A tryptophan followed by two aspartates marks the site considered here on a DUF1687-domain-containing protein from Dacrymycetaceae. The binder is a 70-residue minibinder with two helices, and each trial applies one or more substitutions to the running best. Every structure and every effect on binding comes from a model's prediction, and none has been measured.

Target sequence: MAFAFFRRRPNISIFHSPSVPASNEALQLLQKAVSEPYPPGKLPLDFDLEVIDSQPPTPDQISTIQNYLGSNASFGASPSFSADTNSPAAIHKAAIDSLDSVKWPIVVNWDDGQASIGSVQGVKDMLKTLSDKRGGGSKNGSS

Starting binder: SEEIRNMMNTPHVGKFKVNQMADAAEAKLMDPGIGDREREAYMEMYAELERMHKALTARLAILKRIQAAQ

Folding the sequences together gives this model.
Amino acid sequence: MAFAFFRRRPNISIFHSPSVPASNEALQLLQKAVSEPYPPGKLPLDFDLEVIDSQPPTPDQISTIQNYLGSNASFGASPSFSADTNSPAAIHKAAIDSLDSVKWPIVVNWDDGQASIGSVQGVKDMLKTLSDKRGGGSKNGSS
Amino acid sequence: SEEIRNMMNTPHVGKFKVNQMADAAEAKLMDPGIGDREREAYMEMYAELERMHKALTARLAILKRIQAAQ
């Protein structure tokens, strides 16, 4: 080929709370996936991981996550987090005013339009998607 | 060009759209059945997508530094 496909390294952010066991489990999964064979017997995944400790997404990031998830974007249980009645700025303020009310962790693959809110399984699914995309590149790994 | 300016205003969504288009172009460029004219058109589009991807990545890095400074 006279050209090569340019490398697209996804940016994944975790909005992390160390006091939430699910958030610790999600962080561990992401850190292992980028540093250790994933799944076992394969190469580590190729993504950039950003850890944001005890801070909610910004209003622009909330808007982006809502675009990715649609009606599934719920950052907390209270009415203050409802996208039907609150702007991204209002949701951000509600999260800042009560960090404990946020559904930690919030994990976002900005490049592939995937997000997981309060779900370790959502993170596993996201990692499986990345692993399956790499599978198309296995012939490059065999050279 | 107006679409490019909109992507720079929402760079995460813009980067996602660029990645979707790049995946589609890669599939076409890997298809041995496309003709030379169609292949050349997708190669040109792919080069543009690469330039857009670099610009959006740079903009996100700038925005991240601004957030970290405040």

## Trial 1: Gln67Asn

Gln67Asn, near the end of the binder's helix 2, leaves predicted binding about the same. It shortens the side chain by one carbon and keeps the amide. The model cannot place either version on the target with confidence, so there are no contacts to compare, and the starting design remains the running best.

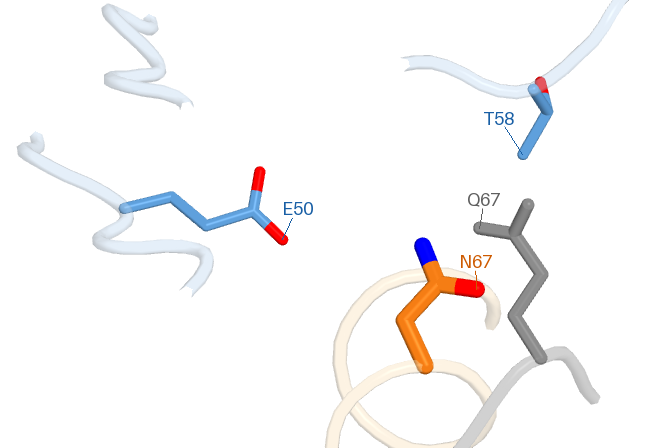
Binder Gln67Asn with target Glu50 and Thr58, showing the old side chain in gray, the new one in orange and target residues in blue. Dashes in these pictures mark polar contacts in a single prediction; the description keeps to bonds found in a majority of the models.

## Trial 2: Phe16Ser and Ala22Ile

With Phe16Ser and Ala22Ile, both in helix 1, the design is predicted to bind better. A definite pose now emerges, with binder Ser16 against target Asp112 and binder Ile22 against target Phe6 and Arg8. Isoleucine offers more nonpolar surface than alanine, which plausibly suits an aromatic ring and the aliphatic stem of an arginine. Neither substitution is tested alone, and both enter the running best.

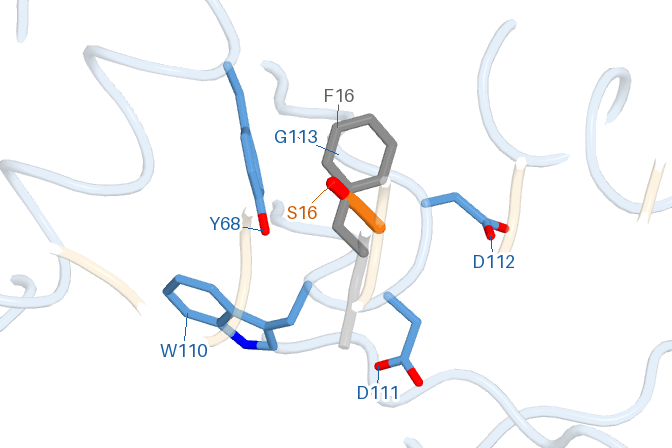
Binder Phe16Ser with target Tyr68, Trp110, Asp111 and Asp112.

## Trial 3: His12Tyr, Ser16Phe and Tyr46His

The combination of His12Tyr, Ser16Phe and Tyr46His underperforms in silico. In the running best, binder His12 lies on target Trp110 and binder Ser16 on target Asp112. Binder Tyr46, in helix 2, rests against target Phe5 and Phe6 and hydrogen-bonds to the latter's backbone. A shorter histidine might not reach that backbone, but the variant has no reliable pose in which to check this. It is dropped.

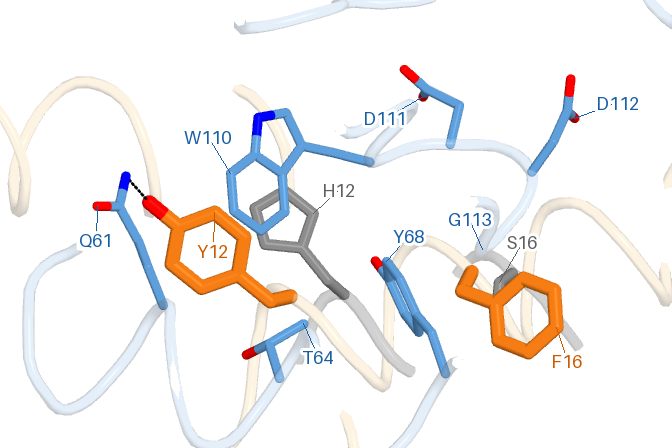
Binder Ser16Phe and His12Tyr with target Thr64, Tyr68, Trp110 and Asp112.

## Trial 4: Ser16Phe, Arg37Lys and Tyr46His

Ser16Phe, Arg37Lys and Tyr46His make the design far less likely to bind, by the model, and are discarded. Binder Arg37 has no lasting contact with the target, and lysine preserves its charge. Suspicion therefore falls on the two interface substitutions shared with trial 3, although their effects cannot be separated and the placement is again uncertain.

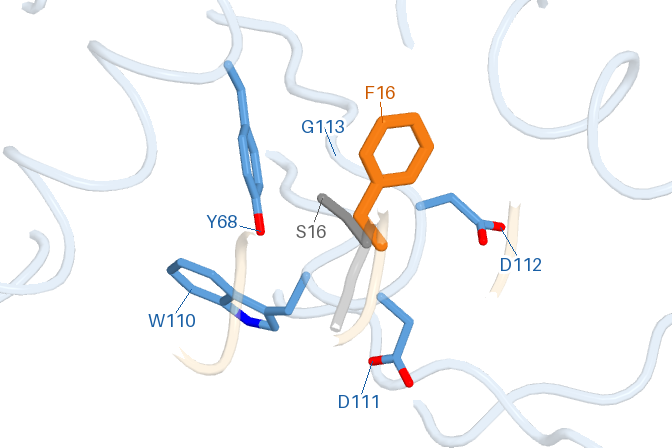
Binder Ser16Phe, with the variant laid onto the earlier pose, beside target Tyr68, Trp110 and Asp112.

## Trial 5: Met43Glu

Met43Glu, in helix 2, makes no appreciable difference to expected affinity. The methionine has no steady partner on the target, whereas the glutamate leans on target Phe3. An added contact need not bring a gain, perhaps because a charged side chain offers little to an aromatic ring. The running best is unchanged.

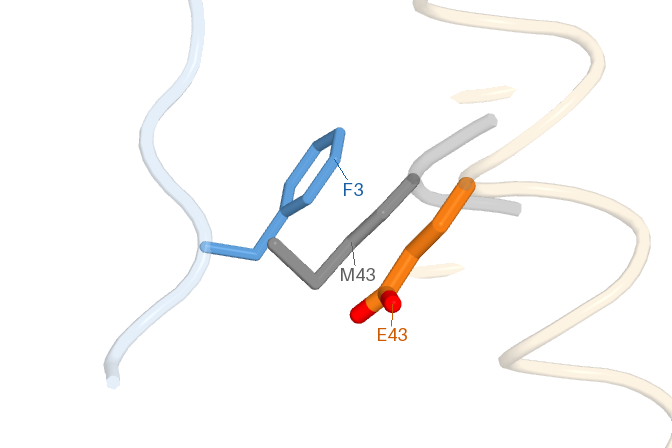
Binder Met43Glu with target Phe3.

## Trial 6: Asn6Asp, Met43Glu and Ile62Glu

Together, Asn6Asp, Met43Glu and Ile62Glu are expected to enhance affinity, and all three are carried forward. Binder Glu43 again meets target Phe3, while binder positions 6 and 62 make no consistent contact before or after. Since Met43Glu alone is neutral, the gain presumably needs at least one of its companions. The binder becomes more negative, but the contacts do not explain the result.

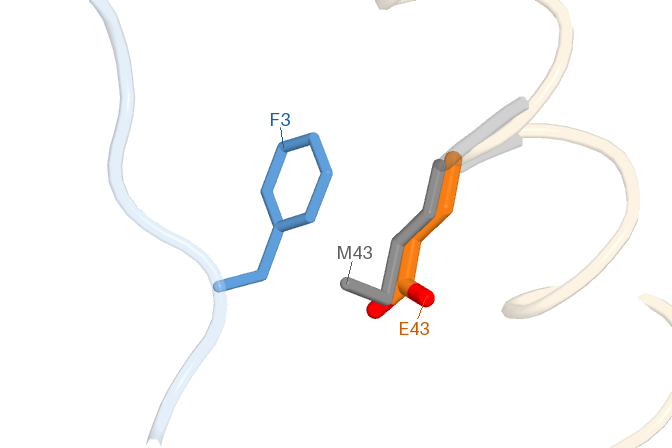
Binder Met43Glu in the triple variant, with target Phe3.

## Trial 7: Ser16Phe and Thr57Val

The variant carrying Ser16Phe and Thr57Val is predicted to bind much worse and is not kept. Binder Ser16 touches target Tyr68 and Asp112, and phenylalanine extends that footprint to target Asp111 and Gly113. Binder Asn19 also gains a hydrogen bond to target Asp111, while binder position 57 has no steady contact in either form. Covering carboxylates with a ring could be costly in this pose, or valine could disturb helix 2, but the contacts establish neither.

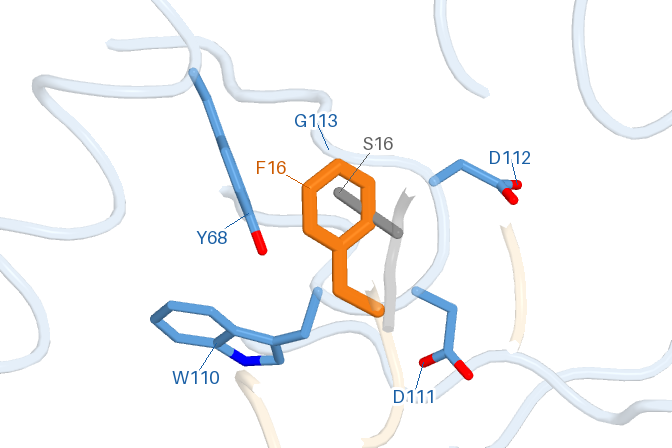
Binder Ser16Phe with target Tyr68, Asp111, Asp112 and Gly113.

## Trial 8: Ser16Met and Tyr46Phe

Ser16Met with Tyr46Phe is expected to hurt binding greatly, so the running best stands. Binder Met16 keeps the serine's contacts and adds target Asp111. Binder Phe46 stays against target Phe5 and Phe6, but loses target Phe3 and the hydrogen bond to the target's Phe6 backbone. The missing tyrosine hydroxyl is a plausible cause, though the methionine may also contribute.

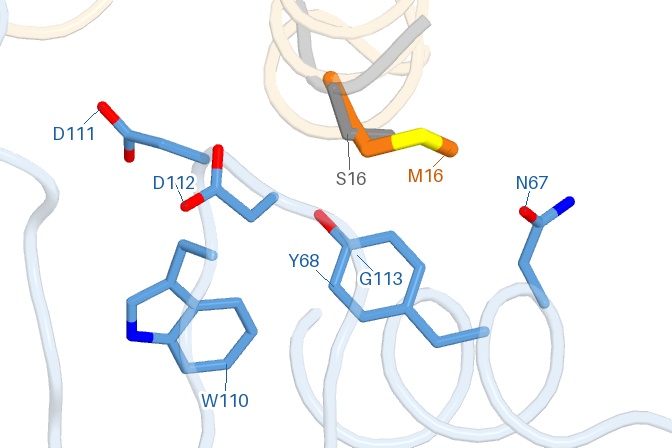
Binder Ser16Met with target Tyr68, Trp110, Asp111 and Asp112.

## Trial 9: Asn19His, Glu26Leu, Met30Ser and Tyr46Leu

Asn19His, Glu26Leu, Met30Ser and Tyr46Leu together underperform by a wide margin in silico and are set aside. Each replaces an interface residue. Binder Asn19 hydrogen-bonds to target Arg8 and the backbone of target Asp111, and binder Glu26 forms a salt bridge with the same arginine. Binder Glu26, Met30 and Tyr46 all lie against target Phe5. The model finds no convincing arrangement for the variant, possibly because polar anchors and packing are disturbed at once.

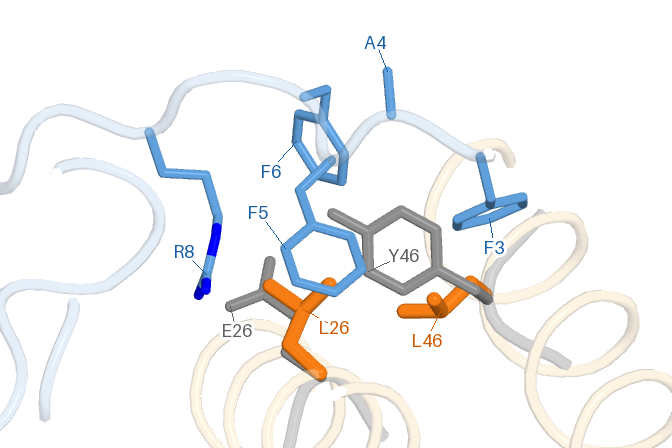
Binder Tyr46Leu and Glu26Leu, with the variant laid onto the earlier pose, beside target Phe3, Phe5, Phe6 and Arg8.

## Trial 10: Met52Gln

Met52Gln, in helix 2, makes the design far more likely to bind, by the model, and joins the running best. Neither side chain has a steady target contact, but the pose shifts. Binder Glu2 now meets target Thr58 and hydrogen-bonds to target His92, and binder Arg5 settles against target Ile52. In exchange, the backbone of binder His12 loses its hydrogen bond to target Tyr68, and binder Val13 leaves target Asn67. The effect appears indirect, perhaps because the more polar glutamine changes how the helices sit.

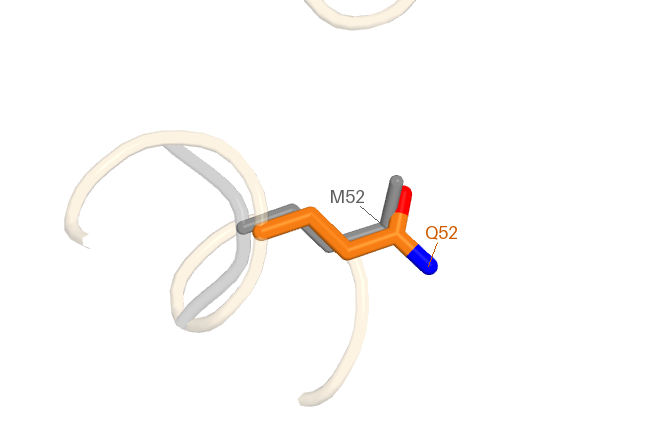
Binder Met52Gln, with the old binder laid onto the new pose and no target residue close enough to draw.

## Trial 11: Asn9Tyr and Leu29Val

Asn9Tyr and Leu29Val, both in helix 1, are expected to reduce affinity sharply. Binder Asn9 sits against target Asp60 and hydrogen-bonds to target Thr64, while binder Leu29 contacts target Phe3 and Phe5. Tyrosine may be too bulky for the polar site, and valine too short for the aromatic one. The variant cannot be placed reliably enough to tell, and neither substitution is retained.

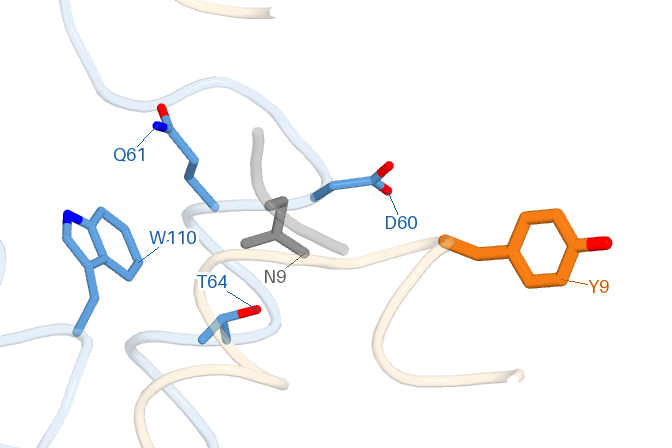
Binder Asn9Tyr, with the variant laid onto the earlier pose, beside target Asp60, Gln61, Thr64 and Trp110.

## Trial 12: Ser16Phe, Glu26Met, Glu38Ala and Glu48Ser

With Ser16Phe, Glu26Met, Glu38Ala and Glu48Ser, the design outperforms the running best in silico and replaces it. Binder position 16 trades a hydrogen bond to the backbone of target Asp111 for packing across target Tyr68, Asp111, Asp112 and Gly113. Binder Met26 gives up the salt bridge to target Arg8 but stays on target Phe5, a natural partner for a nonpolar chain. Binder Asn19 loses some of its hydrogen bonding to target Arg8 and Asp111, and binder positions 38 and 48 remain without steady contacts.

Ser16Phe appears in three earlier losing variants, so its effect may depend on the pose or on the accompanying substitutions. None of the four can be credited individually.

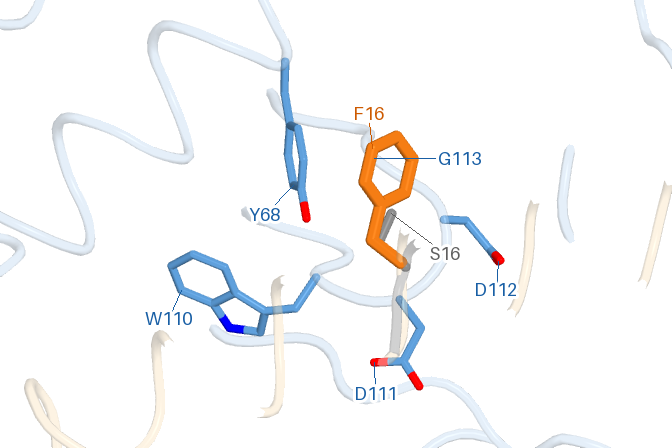
Binder Ser16Phe with target Tyr68, Trp110, Asp111, Asp112 and Gly113.

## Trial 13: Glu50Met

The Glu50Met variant is predicted to bind worse and is dropped. Binder Glu50, in helix 2, rests on target Phe6, a contact that methionine fails to hold despite being more hydrophobic. Binder Ile22 also loses target Phe6, and binder Leu29 and Tyr46 lose target Phe5. This suggests that the glutamate helps keep the target's aromatic loop seated.

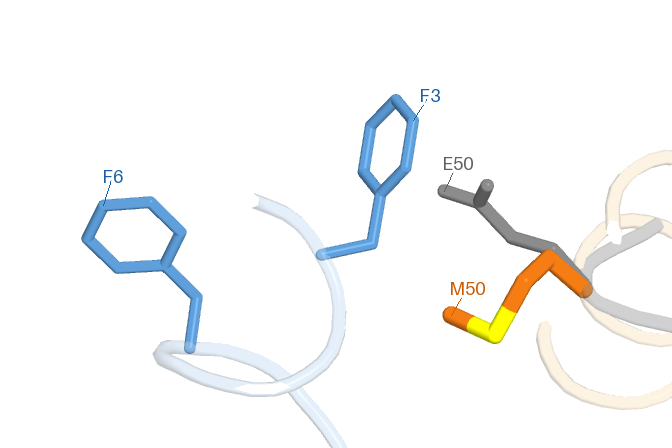
Binder Glu50Met with target Phe3 and Phe6.

## Trial 14: Met30Leu, Glu50Trp and Lys64Pro

By the model, Met30Leu, Glu50Trp and Lys64Pro leave the design much less likely to bind. In the running best, which is retained, binder Met30 touches target Phe5, binder Glu50 touches target Phe6, and binder Lys64 hydrogen-bonds to target Asn11. Proline lacks the lysine's amine and tends to break helices, while tryptophan could crowd the target loop. Without a trustworthy pose for the variant, these remain inferences.

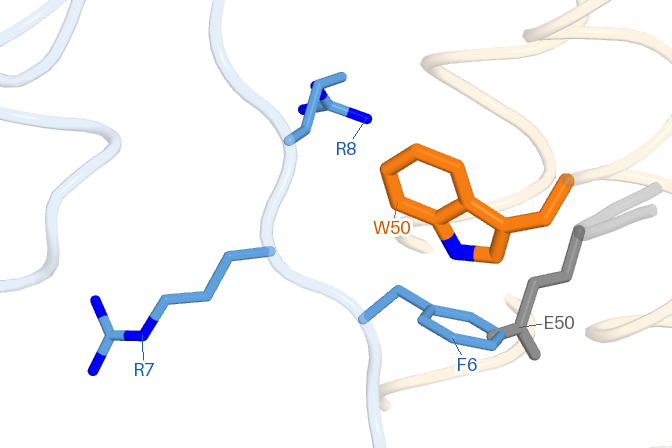
Binder Glu50Trp with target Phe6, Arg7 and Arg8.

## Trial 15: Asn9His

Asn9His alone is expected to reduce affinity greatly and is rejected. Histidine keeps the hydrogen bonds to the target's Asp60 backbone and Thr64, and adds packing against target Thr64 and Trp110. Binder Lys15 also gains contact with target Asp111. However, binder Glu2 loses its hydrogen bond to target His92, binder Asp6 leaves target Asp60, and binder Val13 leaves target Thr64. The larger ring may unseat this stretch of helix 1, which would also fit the tyrosine result in trial 11.

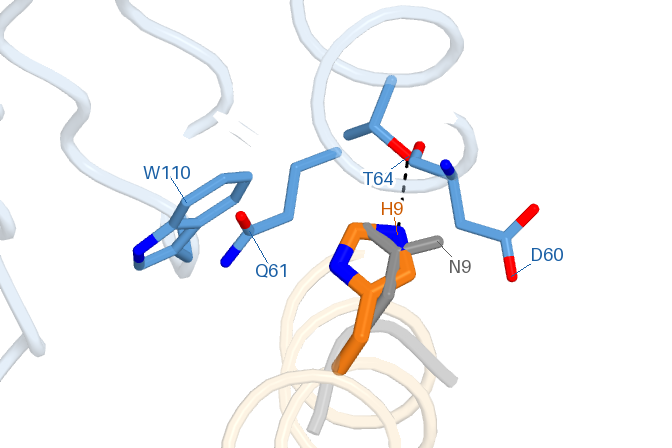
Binder Asn9His with target Asp60, Gln61, Thr64 and Trp110.

## Trial 16: Arg5His and Glu50Lys

Arg5His paired with Glu50Lys underperforms severely in silico and is not kept. Binder Arg5 lies along target Ile52 and Thr58 and hydrogen-bonds to target Gln55 and Gln61, a span that histidine probably cannot cover. Glu50Lys reverses the charge beside target Phe6, in a loop that also carries arginines. Either change could account for the loss of a well-defined pose.

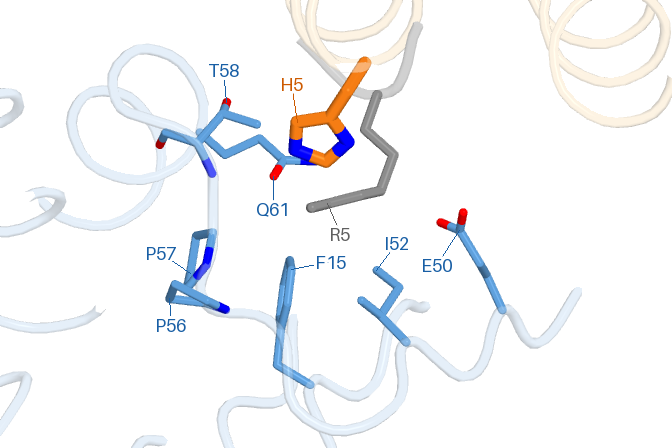
Binder Arg5His, with the variant laid onto the earlier pose, beside target Ile52, Thr58 and Gln61.

## The overall best

The design from trial 12 is the overall best and is predicted, with a confidently modelled interface, to bind far better than the start. It carries Asn6Asp, Ala22Ile, Glu26Met, Glu38Ala, Met43Glu, Glu48Ser, Met52Gln and Ile62Glu, with position 16 back at its original phenylalanine.

Final binder: SEEIRDMMNTPHVGKFKVNQMIDAAMAKLMDPGIGDRAREAYEEMYASLERQHKALTARLAELKRIQAAQ

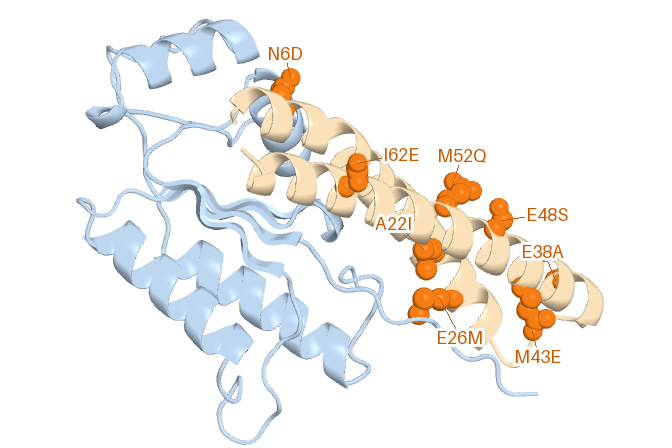
The final complex, with the target in pale blue, the binder in pale orange and side chains that differ from the start as orange spheres.

## What this target wants from a binder

The predictions favor a largely nonpolar cradle for target Phe3, Phe5 and Phe6, formed by binder Ile22, Met26, Leu29, Met30 and Tyr46. Tyrosine at position 46 supplies both a ring and a hydrogen bond to the target backbone, and every variant replacing it fares worse, though always alongside other changes. At binder position 50, glutamate is preferred to methionine in a direct comparison.

Along helix 1, the predictions favor polar side chains of suitable reach: a long Arg5 for target Gln55 and Gln61, and a compact Asn9 for target Asp60 and Thr64. In the final model, binder Asn19 and Asp23 hold target Arg8, binder Lys15 pairs with target Asp111, and binder His12 lies on target Trp110. Binder position 16 accepts serine or phenylalanine depending on context, and away from the interface, glutamine is strongly favored over methionine at binder position 52.

The predictions argue against rings at binder position 9 and against replacing binder Tyr46 or Glu50. More tentatively, they disfavor shortening binder Arg5 or putting proline in helix 2. They also caution against choosing a side chain for its extra contacts when its neighbors lose theirs.